# Fitting an antibody to the helix and strands of ThiS

The surface in question on ThiS, a sulfur carrier protein from Actinomycetota, takes in the end of a helix, the loop that follows it and several neighbouring strands. An antibody Fv covers it with loops from its heavy chain (HC) and light chain (LC).

Target sequence: MRLLVNDREVDFPAETPDTATGPTVTALLAGLGYPEQGIAVAVDAAVVPRSQWASAELRPGVRVDVVTAVQGG

Starting antibody: VH: QVQLVQSGAEVKKPGASVKVSCKGSGYTFTDYIIHWVRQAPGQRLEWIGEISPKYGFKRYNQKFKGRVTLTVDISASTAYMELSSLRSEDTAVYYCARADIKTQAMDIWGQGTLVTVSS VL: DVVMTQSPLSLPVTPGEPASISCRSSQSLSGLLDYRLLNWYLQKPGQSPQLLIYGISNRASGVPDRFSGSGSGTDFTLKISRVEAEDVGVYYCMQSLEAPYTFGQGTKVEIK

Here is the predicted structure of the unmutated complex.
Amino acid sequence: MRLLVNDREVDFPAETPDTATGPTVTALLAGLGYPEQGIAVAVDAAVVPRSQWASAELRPGVRVDVVTAVQGG
Amino acid sequence: QVQLVQSGAEVKKPGASVKVSCKGSGYTFTDYIIHWVRQAPGQRLEWIGEISPKYGFKRYNQKFKGRVTLTVDISASTAYMELSSLRSEDTAVYYCARADIKTQAMDIWGQGTLVTVSS
Amino acid sequence: DVVMTQSPLSLPVTPGEPASISCRSSQSLSGLLDYRLLNWYLQKPGQSPQLLIYGISNRASGVPDRFSGSGSGTDFTLKISRVEAEDVGVYYCMQSLEAPYTFGQGTKVEIK
């Protein structure tokens, strides 16, 4: 099972010890060591608000963009 | 004491596969990422890939695309790297190393596993 | 992929003298993962690599203060203020900003 994070492939198992479904945005960020603040996340070019990260489940093949938030204004 | 202990040296023929194990002890295995790095004789270190035991995420160096598989057995605190379709240029010492997820600082390394591919 | 280029590749030193190793990246090492960026490893003869410096300038546990790292952007430096005989080996920089993580060619430090 694959997805893209900032144009790099990330593989994940279909069944993880901690989840019965695909990973959430929260799990992806934690597992790849991204900071907890100062970032914005888009999934298939659609911004995912921070309030939705813990419930937003990622499907195989999606494109995730993680960028600096609010830094340019 | 924190350590990673790898399986022993292997001699393989071209076209075979090898599976190297890496057992962690003295720490909580799921708190760290496991990286795999190899070093051919006289060459630089080369990153193969990583696996997160806690989250299940894996990343591979595209150079090894389709030939490398990383797995873990959490209950045994052991990571595995399998490399298939071996070639003579895969002759190297293969290391596992744990890293802090946030910093990617590989602070503990296994002793290395020599894999020799010869006809 | 980010290419890491070290210089010099061979560095003969006299014990007690300073040493400096340069590492240059093919693209700037900066951005939202600022706690990663660049690490330094030492591989002593016949041993596994050991972590010296992470995040450009942070010494790993147990690493003597004669080792220091600095730099930003594309240019990074490891300094040894006074080389000791036990410091011989091959030094590698590694970028840890984005996969695939990549190492420099190595700098072999040896006593002349």

Numbering runs sequentially along each chain. Every structure here, and every verdict on whether binding rises, falls or holds, is computed rather than measured. Each round makes replacements in the parent sequence, meaning the best design so far.

## The target helix and the loops around it

Round 1. How would predicted binding to ThiS shift if the antibody took on HC S52D?

Result: It is expected to weaken sharply. HC S52, in CDR-H2, just grazes target G31, and the variant cannot be placed reliably. Backbone carbonyls at the end of a helix may make poor neighbours for a negative charge.

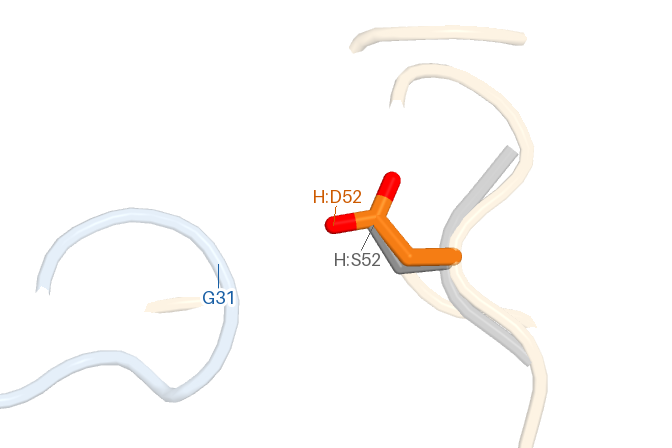
HC S52D near target G31, overlaid on the parent's pose, with the old side chain gray, the new one orange and the target blue. Here and below, any dashes link polar atoms that lie close in one sampled model; the text goes by what most predictions agree on, which may be fewer bonds.

Round 2. Is a variant with HC I33E, HC F57E and LC L33M worth synthesizing, judging by its predicted binding?

Result: No, it is predicted to bind worse. In the parent, HC F57 rests in a hydrophobic patch that includes target V10, F12, L28 and L32. HC I33 brushes target G31, and LC L33 leans on target Y34. The variant's pose is uncertain. Burying glutamate in that patch could be costly, though any of the replacements may contribute.

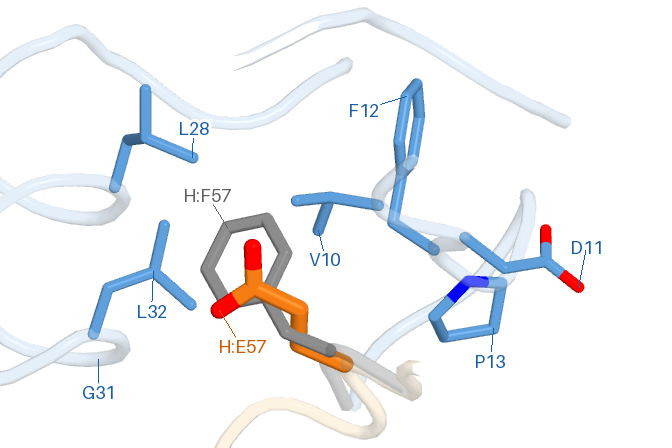
HC F57E overlaid on the parent's pose, with target V10, F12, L28 and L32.

Round 3. Do HC I101R, LC Y35S and LC A99S make this a weaker binder, as modelled?

Result: Yes, it is predicted to be much weaker. HC I101, in CDR-H3, originally skims target A30 through G33. LC Y35 hydrogen bonds to the backbone of target G33, and the LC A99 backbone bonds to target R8. Serine may be too short to replace the tyrosine, but no dependable pose shows which contacts survive.

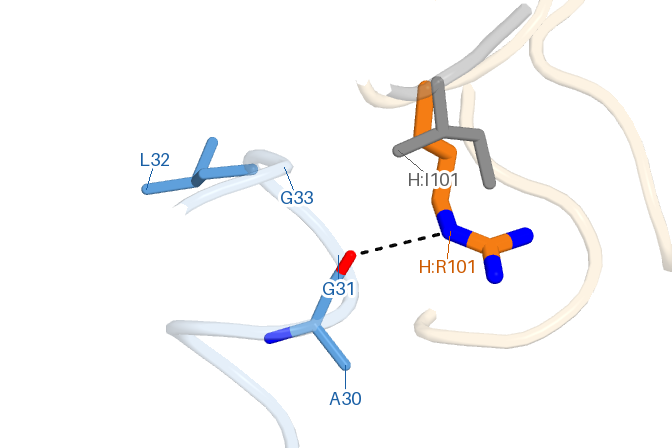
HC I101R beside target A30, G31, L32 and G33.

Round 4. Relative to the parent sequence, would HC S52F be expected to raise or lower binding?

Result: It is predicted to lower it by a lot. The light touch of serine on target G31 gives way to an unresolved binding mode. An aromatic ring may be too bulky this close to the helix.

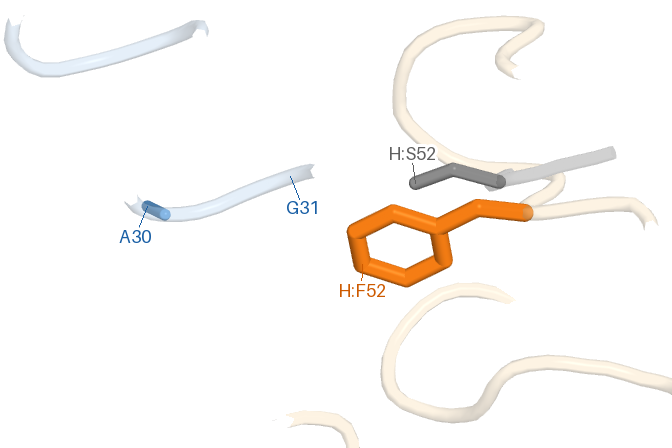
HC S52F next to target A30 and G31.

## The target strand and loop

Round 5. What happens to computed binding with HC K58E, HC I101E and LC L33Y?

Result: It is expected to fall steeply. The parent pairs HC K58 backbone to backbone with target D11, while HC I101 skirts the helix end and LC L33 meets target Y34. The new contacts cannot be assigned. Repulsion between HC E58 and target D11 is plausible, but that replacement is not tested alone.

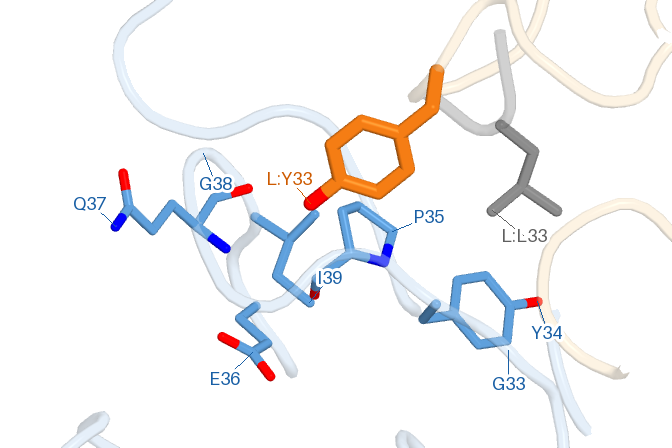
LC L33Y overlaid on the parent's pose, along target G33 through I39.

Round 6. If the goal is higher predicted affinity, is the combination of HC F57V, LC E98L and LC A99W worth making?

Result: No, its modelled binding is far worse. Valine offers the hydrophobic patch much less surface than HC F57. In CDR-L3, leucine cannot keep the salt bridge from LC E98 to target R8, and tryptophan adds bulk where LC A99 bonds to that arginine. With no trustworthy pose, each remains a possible cause.

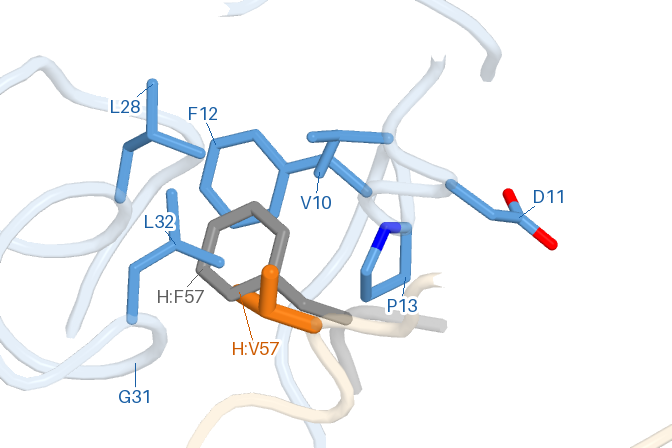
HC F57V among target V10, F12, L28 and L32.

## CDR-H2 against the helix face

Round 7. Does HC Y55L weaken the antibody's modelled hold on ThiS?

Result: Yes, the predicted hold is weaker. HC Y55 lies against target A30 and G31, whereas the leucine variant has no clear placement. A flat ring may cover these small residues better than a branched side chain.

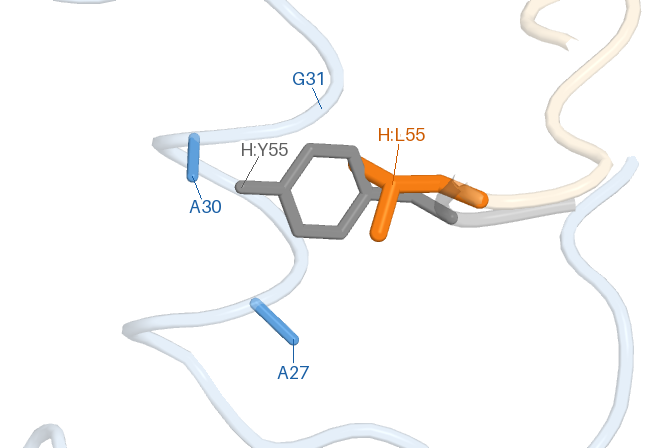
HC Y55L by target A27, A30 and G31.

Round 8. Is HC F57I predicted to raise or lower binding compared with the parent sequence?

Result: It is expected to raise it substantially. Isoleucine keeps the contacts with target F12, L28, G31 and L32 and gives up V10, P23 and A27. Meanwhile HC Y55 gains target A27, and HC R59 gains target L32. The smaller hydrophobe may let its neighbours settle closer. HC F57I joins the parent sequence.

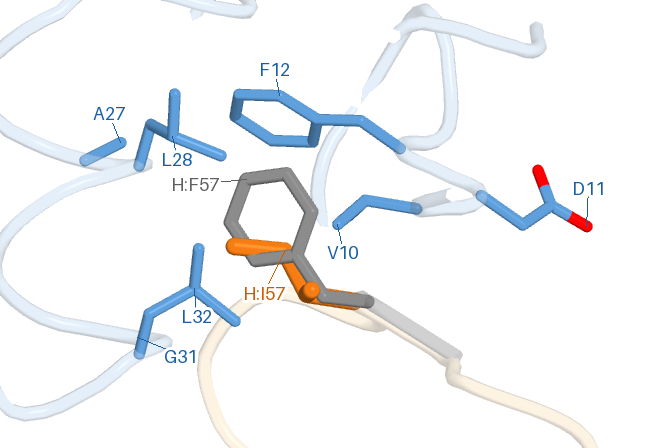
HC F57I with target F12, L28, G31 and L32.

Round 9. How would modelled binding respond to HC S52N, LC A60F and LC S96T?

Result: It is predicted to strengthen. HC N52 hydrogen bonds to the backbone of target G31, which serine only grazed. Neither LC position has a lasting target contact before or after. The neutral amide is therefore a tempting explanation, although its effect is not isolated. All three replacements carry forward.

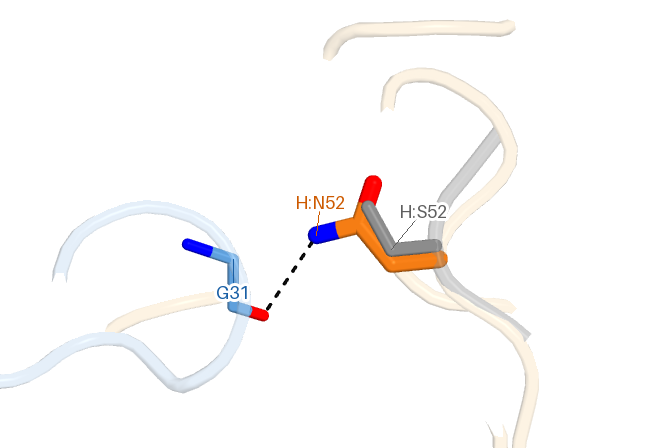
HC S52N beside target G31.

Round 10. Going by computed affinity, would a variant carrying HC Y55V, HC K58R and HC I101S merit synthesis?

Result: No, it is expected to bind worse. HC Y55 now rests on target T16, A27, A30 and G31, while valine makes only glancing contacts. HC R58 keeps the backbone bond to target D11 and adds packing there, and HC S101 remains a light touch. Losing the ring is a likely cause, consistent with round 7.

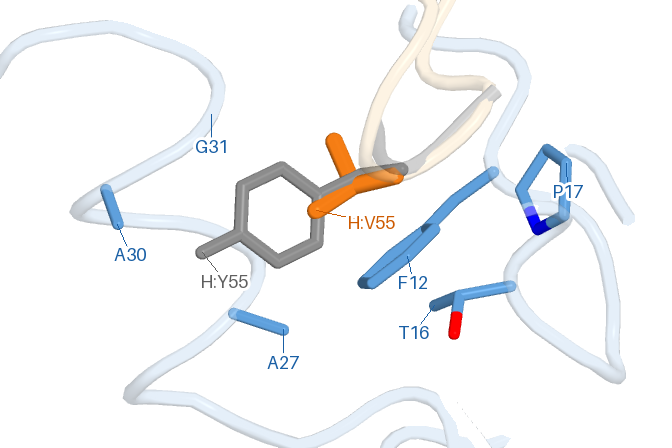
HC Y55V near target T16, A27, A30 and G31.

## CDR-L1 and the CDR3 loops

Round 11. Is the antibody predicted to be a weaker binder with LC Y35D?

Result: Yes, computed binding drops. The tyrosine's hydrogen bond to the backbone of target G33 disappears, and aspartate finds no stable contact, probably because it lacks both the reach and the donor hydroxyl.

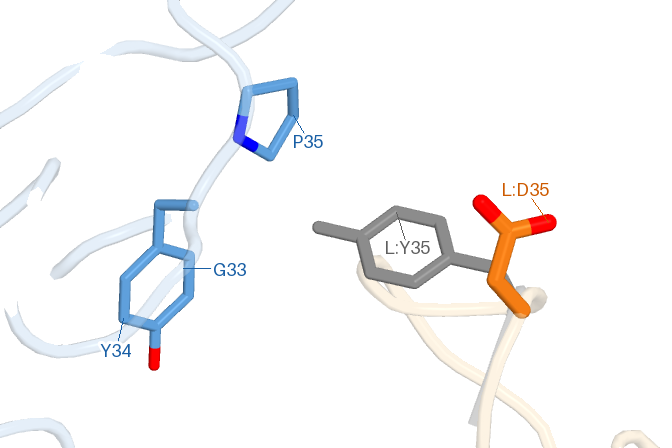
LC Y35D alongside target G33, Y34 and P35.

Round 12. Would HC D100E be expected to move binding up or down?

Result: Neither; it is predicted to stay about the same. This CDR-H3 position does not consistently touch ThiS with either acid, and the charge is preserved. The parent keeps aspartate.

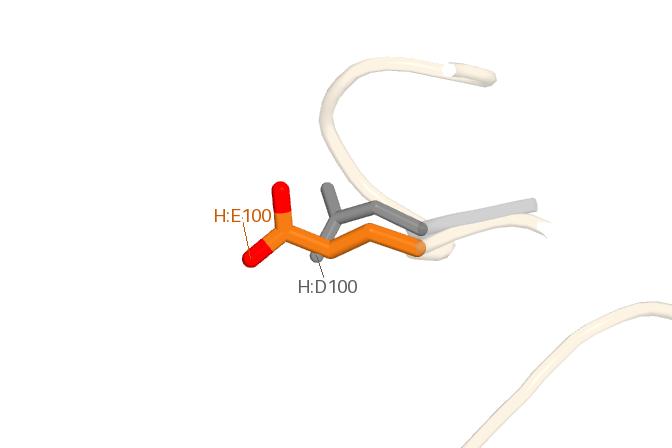
HC D100E, with no target residue close enough to draw.

Round 13. How would computed binding change if the antibody took on LC A99T?

Result: It is expected to tighten. Threonine makes the same backbone hydrogen bond to target R8 as alanine, and elsewhere HC K54 loses its packing against target D18. These contacts do not explain the gain. LC A99T enters the parent sequence.

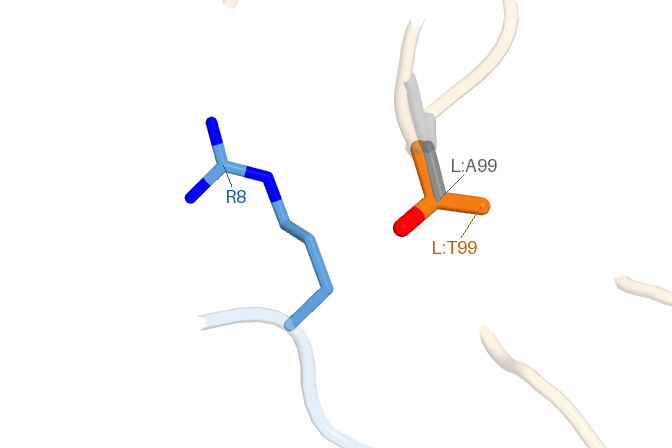
LC A99T next to target R8.

Round 14. Is HC I101P worth synthesizing, given its modelled grip on ThiS?

Result: Probably not; predicted binding looks unchanged. Proline skims target A30, L32 and G33 much as isoleucine does. New contacts from HC I74 to target P17 and from LC L33 to target P35 bring no evident benefit, and isoleucine stays.

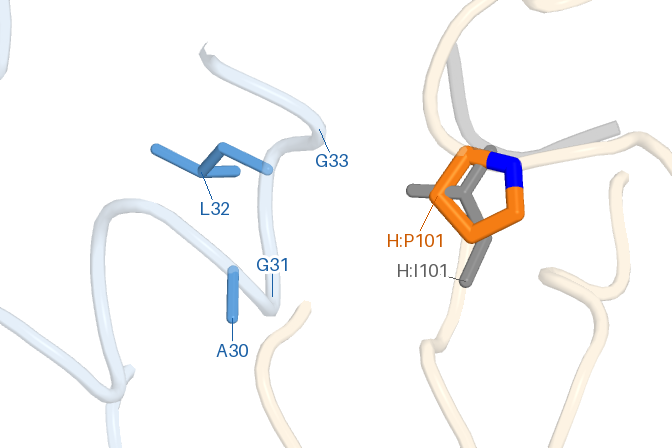
HC I101P by target A30 through G33.

## Around the end of the target helix

Round 15. Is HC N52Y expected to make the antibody bind more weakly?

Result: Yes, its predicted binding is far weaker. The replacement removes the amide that bonds to target G31, and no reliable pose emerges. As with phenylalanine in round 4, the ring probably lacks room.

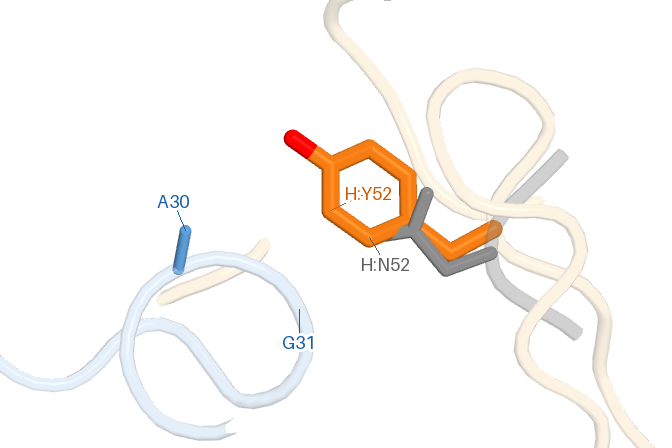
HC N52Y near target A30 and G31.

Round 16. Against the parent sequence, would HC I57V, HC I101A and LC R36G be expected to raise or lower binding?

Result: They are predicted to lower it greatly. HC V57 no longer reaches target L28, and HC A101 only brushes target L32 and G33. Glycine removes the hydrogen bond from LC R36 to the backbone of target L32, and LC Y35 also loses its bond to target G33. Added contacts from HC N52 to target G31 and HC K54 to target D18 apparently cannot compensate. No single replacement can be blamed.

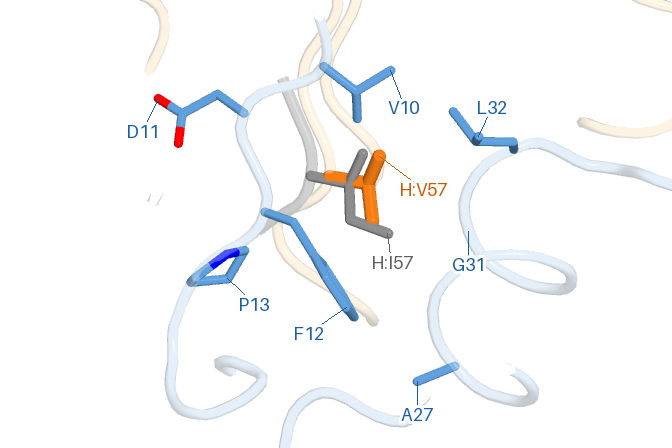
HC I57V among target V10, F12, G31 and L32.

## What ThiS wants from a binder

The best design is the parent sequence from round 13, carrying HC S52N, HC F57I, LC A60F, LC S96T and LC A99T. It is predicted to bind far better than the starting antibody, and its interface is modelled with confidence.

Final sequence: VH: QVQLVQSGAEVKKPGASVKVSCKGSGYTFTDYIIHWVRQAPGQRLEWIGEINPKYGIKRYNQKFKGRVTLTVDISASTAYMELSSLRSEDTAVYYCARADIKTQAMDIWGQGTLVTVSS VL: DVVMTQSPLSLPVTPGEPASISCRSSQSLSGLLDYRLLNWYLQKPGQSPQLLIYGISNRFSGVPDRFSGSGSGTDFTLKISRVEAEDVGVYYCMQTLETPYTFGQGTKVEIK

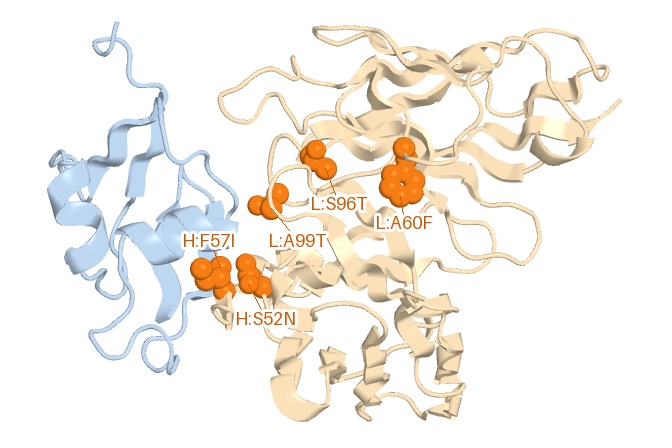
The final complex, with ThiS pale blue, the antibody pale orange and the side chains that differ from the start as orange spheres.

The predictions favor a closely fitted CDR-H2. Isoleucine at HC 57 suits the patch around target F12, L28 and L32, and tyrosine at HC 55 covers the helix face. HC 52 does best with a compact, neutral polar side chain, such as the asparagine that bonds to target G31.

They also favor long hydrogen bond donors, LC Y35 and LC R36, for the exposed backbone at target G33 and L32. Beside them, LC L32 and LC L33 supply hydrophobic contact with target Y34. Along the strand, HC K58 pairs with the backbone of target D11, and framework residues HC Q62 and HC K65 engage target E9. Acidic LC E98 and the backbone of LC T99 hold target R8.

The predictions argue against an acid or aromatic ring at HC 52, an aliphatic replacement at HC 55 and aspartate at LC 35. Valine or glutamate at HC 57 and the loss of LC R36 or LC E98 also look unfavorable, though those changes appear only in combination with others.